Biochemist: A leucine on a helix sits in the middle of this site, on an HTH luxR-type domain-containing protein from the Terrabacteria group.

The target is: MILVTDPDHGLTLREQQILYYIAGGLSNKEIAGRLTLSEQTVKAHLSHMTAKSGRANRAALVTYGFETGILRRC

The starting nanobody is: EVQLVESGGGLVQAGGSLRLSCVASGIISSSSFLAWYRQPPGNERDWVATIFSKRTEYADSVKGRFTVSRDNAKNTLYLQMNSLEPEDTATYYCWDMNRDIWGQGTLVTVSS

Structure prediction before any mutation:
Amino acid sequence: MILVTDPDHGLTLREQQILYYIAGGLSNKEIAGRLTLSEQTVKAHLSHMTAKSGRANRAALVTYGFETGILRRC
Amino acid sequence: EVQLVESGGGLVQAGGSLRLSCVASGIISSSSFLAWYRQPPGNERDWVATIFSKRTEYADSVKGRFTVSRDNAKNTLYLQMNSLEPEDTATYYCWDMNRDIWGQGTLVTVSS
């Protein structure tokens, strides 16, 4: 089970929700459905998260989440 | 199994206020994203507000008028709704994102 914590970081709440789902293995389409967003909006959030974190892809974003303490395995 | 139950809905005049409650039957994790959604009559369910830890986010249509909060001791999520408008008429639902569970909803009707 993956937990989300609230360390001092630059991601918005929406971006943390997306990161939680990415770590859970959900596709952009699945995330969009869960959060009632368009897939295009999810992609835009991912782009902003990439810029904020310096991580180029989904796997690197998940690693960023664990390194910063935004994500924890319980 | 955790269940969510909303209450506090009712009929209110435009400009009025209501406070909705969402009570969980078990302990709500402090690591959960908790949210309010609403479904206007005949329309799709829309996001209203999210709370995680001490952080909150709001839909533009309710920002400045609605406040989401929680009382961990009571396992309760609240939505304070001020300056209500007829467009706020909807069934309001609470959602625990991490457990993916929804309440059954509470109806809010705002009359002009």
């Amino acid at each position: 089970m993956i937990l989300v914590t609230d360390p001092d970081h630059g991601l918005t709440l929406r971006e943390q929700q997306i990161l939680y789902y990415i770590a859970g293995g959900l596709s952009n389409k699945e995330i969009a459905g869960r959060l009632t967003l368009s897939e295009q909006t999810v992609k835009a959030h991912l782009s902003h998260m990439t810029a904020k974190s310096g991580r180029a892809n989904r796997a690197a974003l998940v690693t960023y989440g664990f390194e910063t303490g935004i994500l924890r395995r319980c | 199994e955790v269940q969510l139950v909303e209450s506090g809905g009712g009929l209110v005049q435009a400009g009025g206020s209501l406070r909705l409650s969402c009570v969980a039957s078990g302990i709500i994790s402090s690591s959960s994203f908790l949210a309010w959604y609403r479904q206007p009559p005949g329309n799709e369910r829309d996001w209203v507000a999210t709370i995680f830890s001490k952080r909150t986010e709001y839909a533009d249509s309710v920002k400045g008028r609605f406040t989401v909060s929680r009382d961990n001791a009571k396992n309760t999520l609240y939505l304070q709704m001020n300056s209500l408008e007829p467009e706020d008429t909807a069934t309001y639902y609470c959602w625990d994102m991490n457990r993916d569970i929804w309440g059954q909803g509470t109806l809010v009707t705002v009359s002009s």

Structural biologist: That is target L13, which the binder's F33, T50, F52, R55 and E57 surround at the start. Numbering is sequential along each chain, with no antibody scheme. Every structure and binding verdict here is computed from a modelled interface, not measured.

Biochemist: What does F52S, in the binder's CDR2, do?

Structural biologist: Predicted affinity is far lower. F52 lies against target V4, T5, D6 and L13, and with serine the model finds no reliable binding arrangement. Losing the ring probably leaves that patch poorly covered in this design.

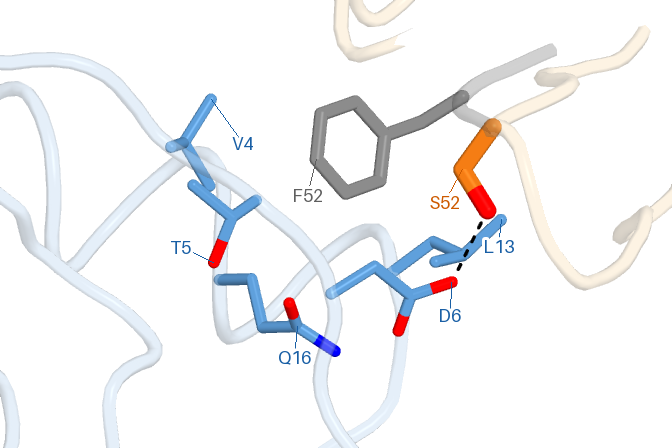
F52S near target V4, T5, D6 and L13, with the old side chain gray, the new one orange and target residues blue. These views use one predicted model apiece and draw its polar contacts as dashes; the text goes by what most predictions agree on, which may be fewer bonds.

Biochemist: And T56G, in the same loop?

Structural biologist: It is predicted to stabilize the complex and becomes the running best. Either residue only grazes target L13. Binder E57 gains contact with target T12, while binder F33 and S53 stop packing against L13 and D6, respectively. Glycine's flexibility may let the loop settle differently.

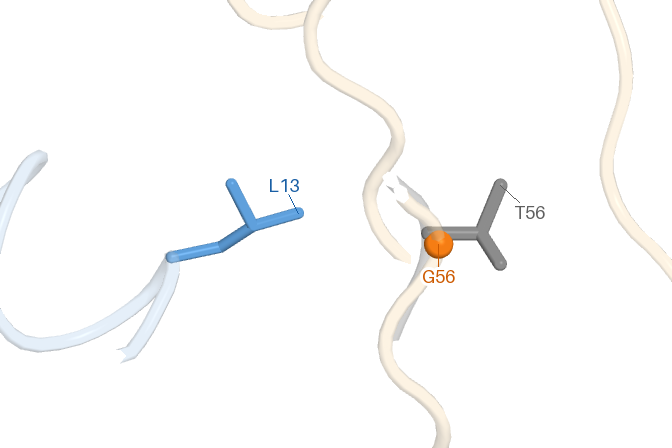
T56G beside target L13.

Biochemist: What about F52S with G56 in place?

Structural biologist: Now it is predicted to be harmless, without a gain, so F52 stays. Serine gives up target V4 and T5 but hydrogen-bonds to D6, whose backbone also bonds to binder K54. Perhaps the more flexible loop lets polar contacts compensate for the ring.

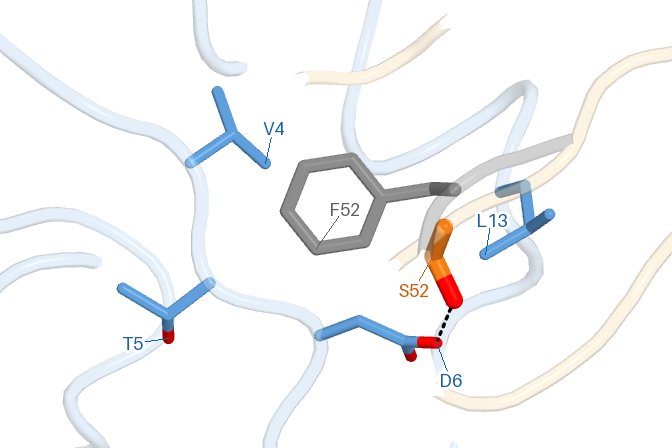
F52S with target V4, T5, D6 and L13.

Biochemist: How does F33M+R99L fare, across CDR1 and CDR3?

Structural biologist: This candidate is much less likely to bind, by the model. Methionine keeps target Q16 and Q17 but trades V4 for L13. Binder position 99 has no lasting contact either way, and neither swap can be blamed alone.

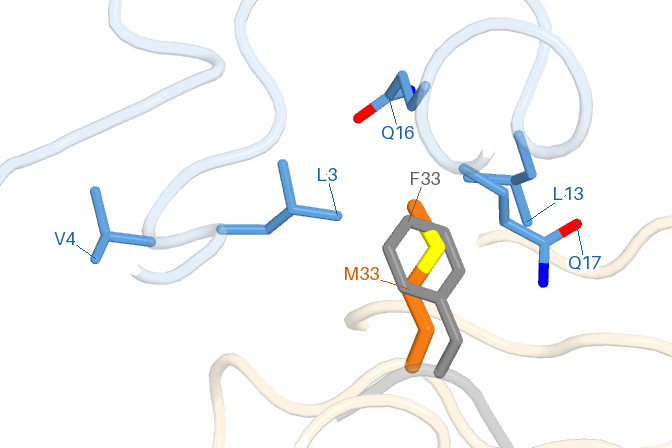
F33M among target V4, L13, Q16 and Q17.

Biochemist: And F33N+R55V?

Structural biologist: The pair is computed to be strongly unfavorable, with no dependable pose. F33 covers target V4, Q16 and Q17, while R55 forms a salt bridge with target D6 and bonds to L11's backbone. Asparagine offers less nonpolar surface and valine has no charge, so either could matter.

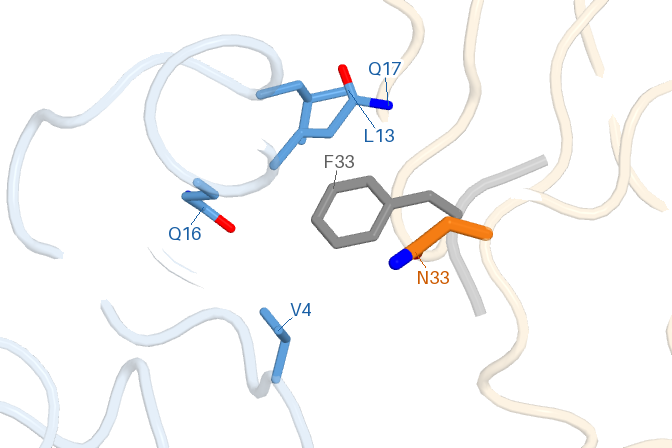
F33N laid onto the earlier design's pose, near target V4, L13, Q16 and Q17.

Biochemist: What happens with F33Y+E57D?

Structural biologist: Predicted affinity falls sharply. Tyrosine touches target L13 instead of V4. Aspartate loses glutamate's contact with target T12 and its hydrogen bonds to the L13 and R14 backbone, plausibly because it is too short. The swaps' effects cannot be separated.

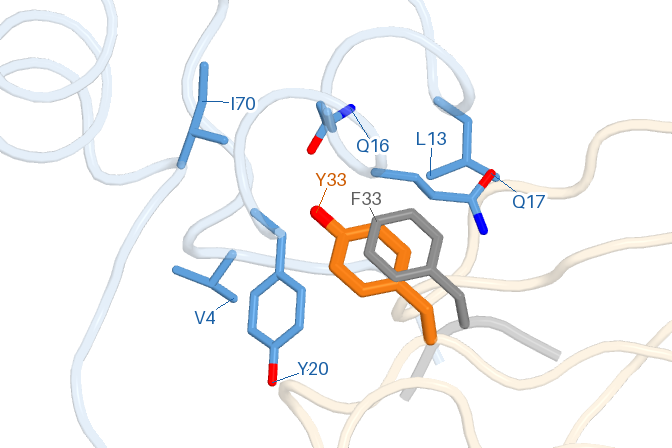
F33Y with target V4, L13, Q16, Q17 and Y20.

Biochemist: And F33M+F52S together?

Structural biologist: Predicted affinity is higher, and both join G56 in the running best. M33 touches target V4, L13 and Q17, while S52 and binder K54 hydrogen-bond to target D6. Binder S32 and T50 pick up V4 and L13, respectively. Since F52S alone is neutral here, methionine appears to help in serine's company, perhaps because its flexible chain uses room the ring vacates.

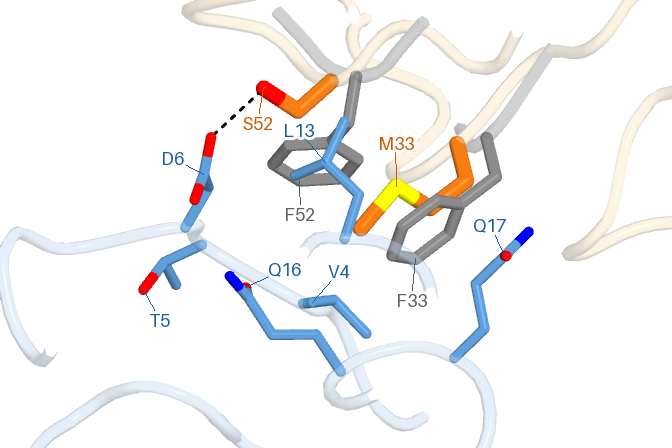
F33M+F52S among target V4, D6, L13 and Q17.

Biochemist: What does D100M do in CDR3?

Structural biologist: It is predicted to destabilize the complex greatly. D100 forms a salt bridge with target R34, and the variant cannot be placed reliably. A nonpolar side chain probably makes a poor neighbor for that arginine.

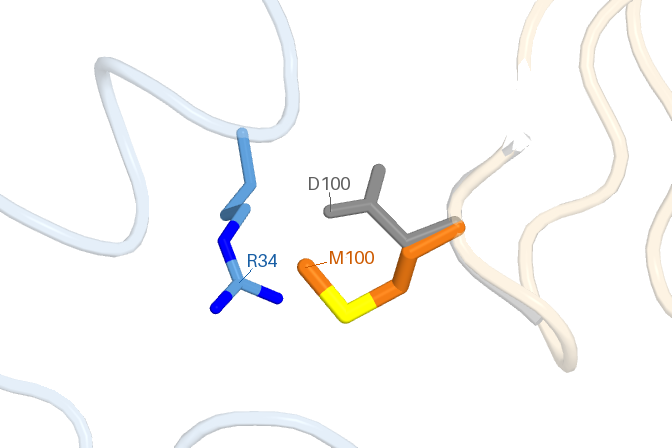
D100M laid onto the earlier design's pose, beside target R34.

Biochemist: How about R55T+G56R?

Structural biologist: By the model, binding is far less likely, and the pose is uncertain. Threonine cannot reproduce R55's salt bridge to target D6. An arginine one position along apparently fails to substitute, and losing glycine may carry its own cost.

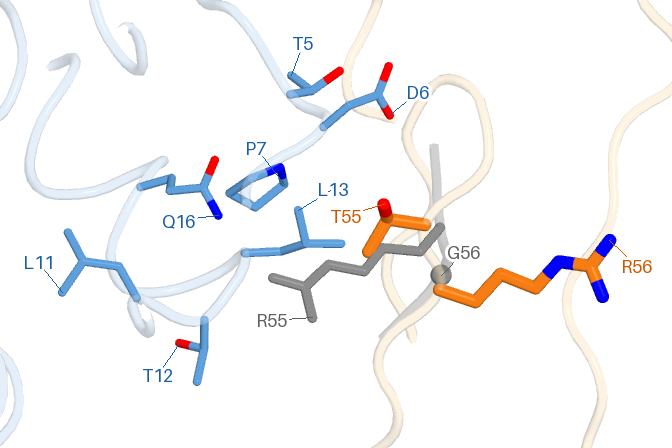
R55T+G56R near target D6, L11, T12 and L13.

Biochemist: And K54E+D100V?

Structural biologist: That is predicted to be very harmful, leaving no trustworthy pose. K54 contacts target D6, which glutamate might repel, while valine removes the charge pairing with target R34. Either could account for it.

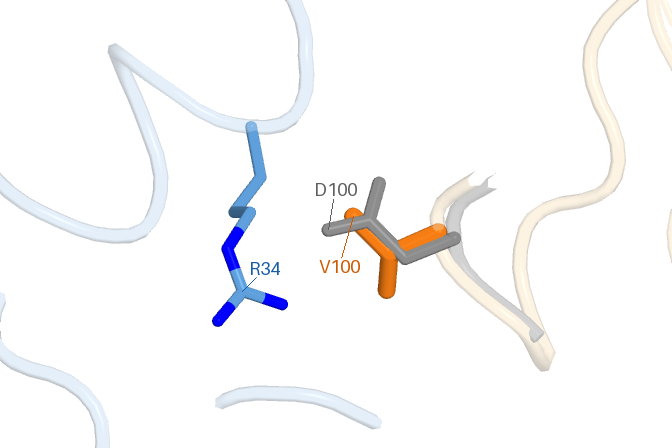
D100V laid onto the earlier design's pose, next to target R34.

Biochemist: What comes of S52H?

Structural biologist: Much lower predicted affinity. Serine bonds to target D6 and touches L13, whereas histidine yields no settled arrangement. Phenylalanine fits here earlier, so size alone is no explanation, but a ring may suit the present M33 design poorly.

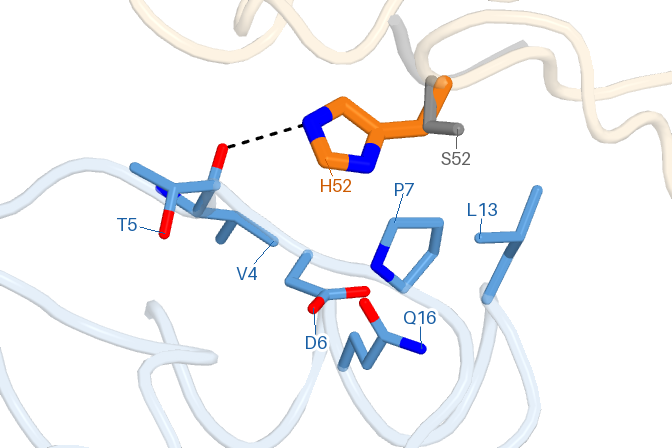
S52H near target V4, T5, D6 and L13.

Biochemist: And W95S+D100N, both in CDR3?

Structural biologist: They are computed to be highly unfavorable. Serine loses tryptophan's packing against target L35, and asparagine touches R34 without the salt bridge. Binder M97 and N98 gain hydrogen bonds to target Y21 and Q17, but binder E57 loses its bond to R14. Uncovering L35 is a plausible cost, though not an isolated one.

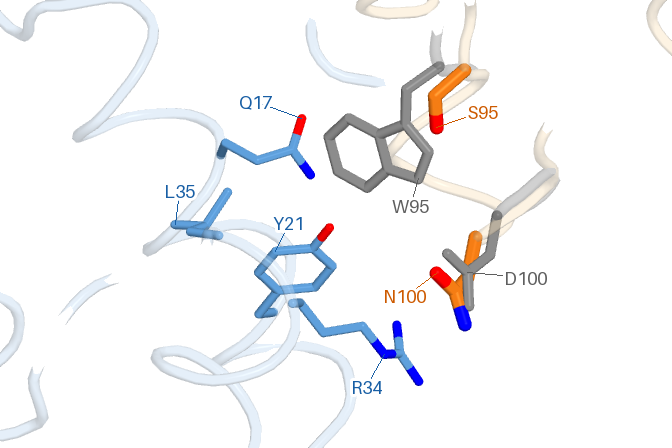
W95S+D100N with target Q17, Y21, R34 and L35.

Biochemist: What about I51S+S52V?

Structural biologist: The model rates this candidate much less likely to bind and cannot place it confidently. Valine lacks the hydroxyl that bonds to target D6. I51 only brushes target L13, so any cost there may involve support for the binder's own loop.

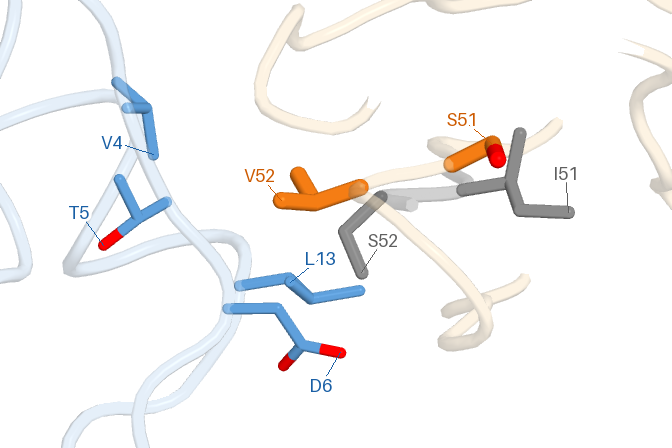
I51S+S52V beside target V4, T5, D6 and L13.

Biochemist: And R55Y+W95T?

Structural biologist: Severe destabilization is predicted, with no clear pose. Tyrosine lacks arginine's charge for target D6, and threonine offers target L35 much less surface than tryptophan. Both losses may contribute.

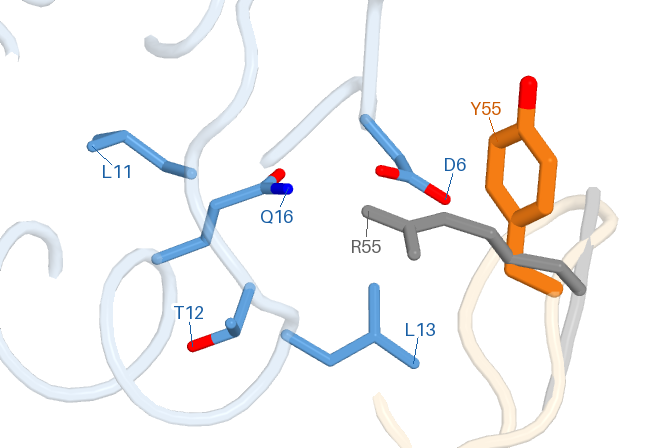
R55Y laid onto the earlier design's pose, near target D6, L11 and L13.

Biochemist: How does G56F fare?

Structural biologist: It is predicted to be very harmful. Glycine hardly meets target L13 and the variant has no reliable pose, so contacts explain little. Given that glycine also outdoes threonine, the loop probably benefits from its small size or backbone freedom.

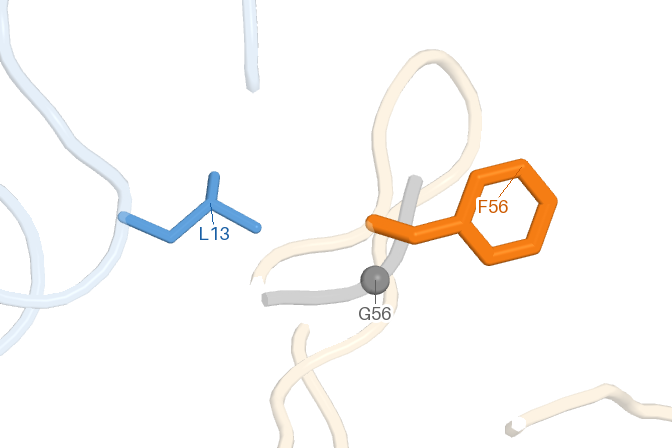
G56F next to target L13.

Biochemist: What about S31Y+D100N?

Structural biologist: The pair is computed to be favorable and enters the running best. In CDR1, S31 has no lasting contact by this stage, whereas tyrosine lies against target L3 and T5. N100 touches target R34 without a salt bridge, and binder S32 leaves V4. The added aromatic surface may help, but neither swap earns the credit alone.

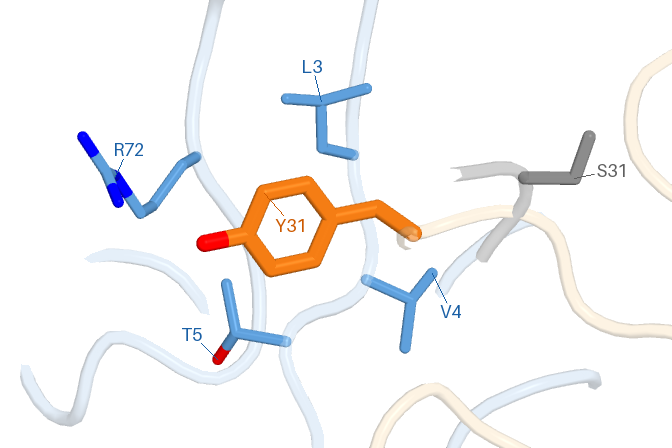
S31Y with target L3, V4, T5 and R72.

Biochemist: And Y31S+E57D?

Structural biologist: Predicted affinity is lower, so the running best stands. Serine keeps target L3 but loses T5. Aspartate again gives up target T12 and the backbone bonds to L13 and R14, and binder T50 leaves L13. Both swaps may share the cost.

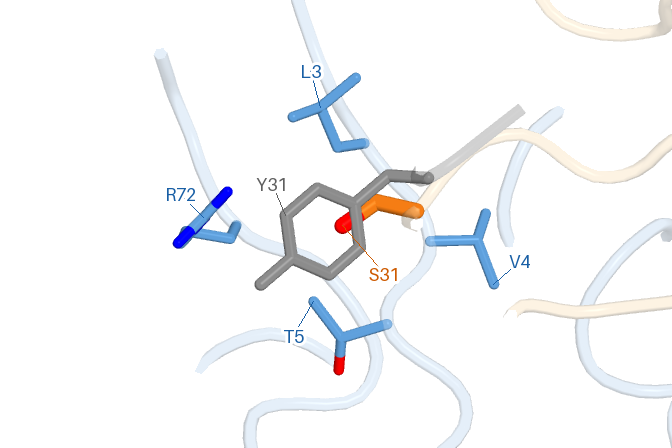
Y31S with target L3, V4, T5 and R72.

Biochemist: Which design is best overall?

Structural biologist: The one carrying S31Y+F33M+F52S+T56G+D100N, with a confidently modelled interface and far higher predicted affinity than the start.

Its sequence is: EVQLVESGGGLVQAGGSLRLSCVASGIISSYSMLAWYRQPPGNERDWVATISSKRGEYADSVKGRFTVSRDNAKNTLYLQMNSLEPEDTATYYCWDMNRNIWGQGTLVTVSS

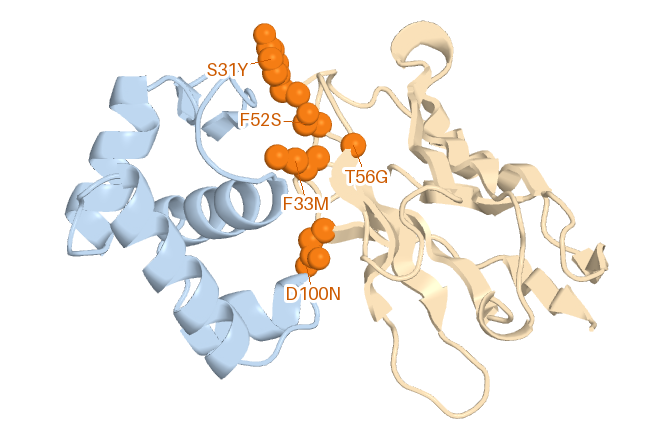
The final complex, with the target pale blue, the binder pale orange and side chains that differ from the start as orange spheres.

Biochemist: So what does this target want from a binder?

Structural biologist: The predictions favor polar partners around target D6 and nonpolar cover nearby. In CDR2, that means a small hydroxyl at 52, positive K54 and R55, glycine at 56, and glutamate's reach at 57 for the backbone of target L13 and R14. Binder M33, paired with S52, covers target V4, L13 and Q17, and aromatic Y31 covers L3 and T5. In CDR3, W95 and M97 supply bulk against target L35, Y20 and Y21, while a polar residue at 100 meets R34.

They disfavor bulk at 56, histidine at 52 and nonpolar residues at 100. Shortening E57 or replacing K54, R55 or W95 also looks risky, though that evidence comes only from paired swaps. Positions 33, 52 and 56 are best chosen together, since a swap's predicted effect can depend on the others.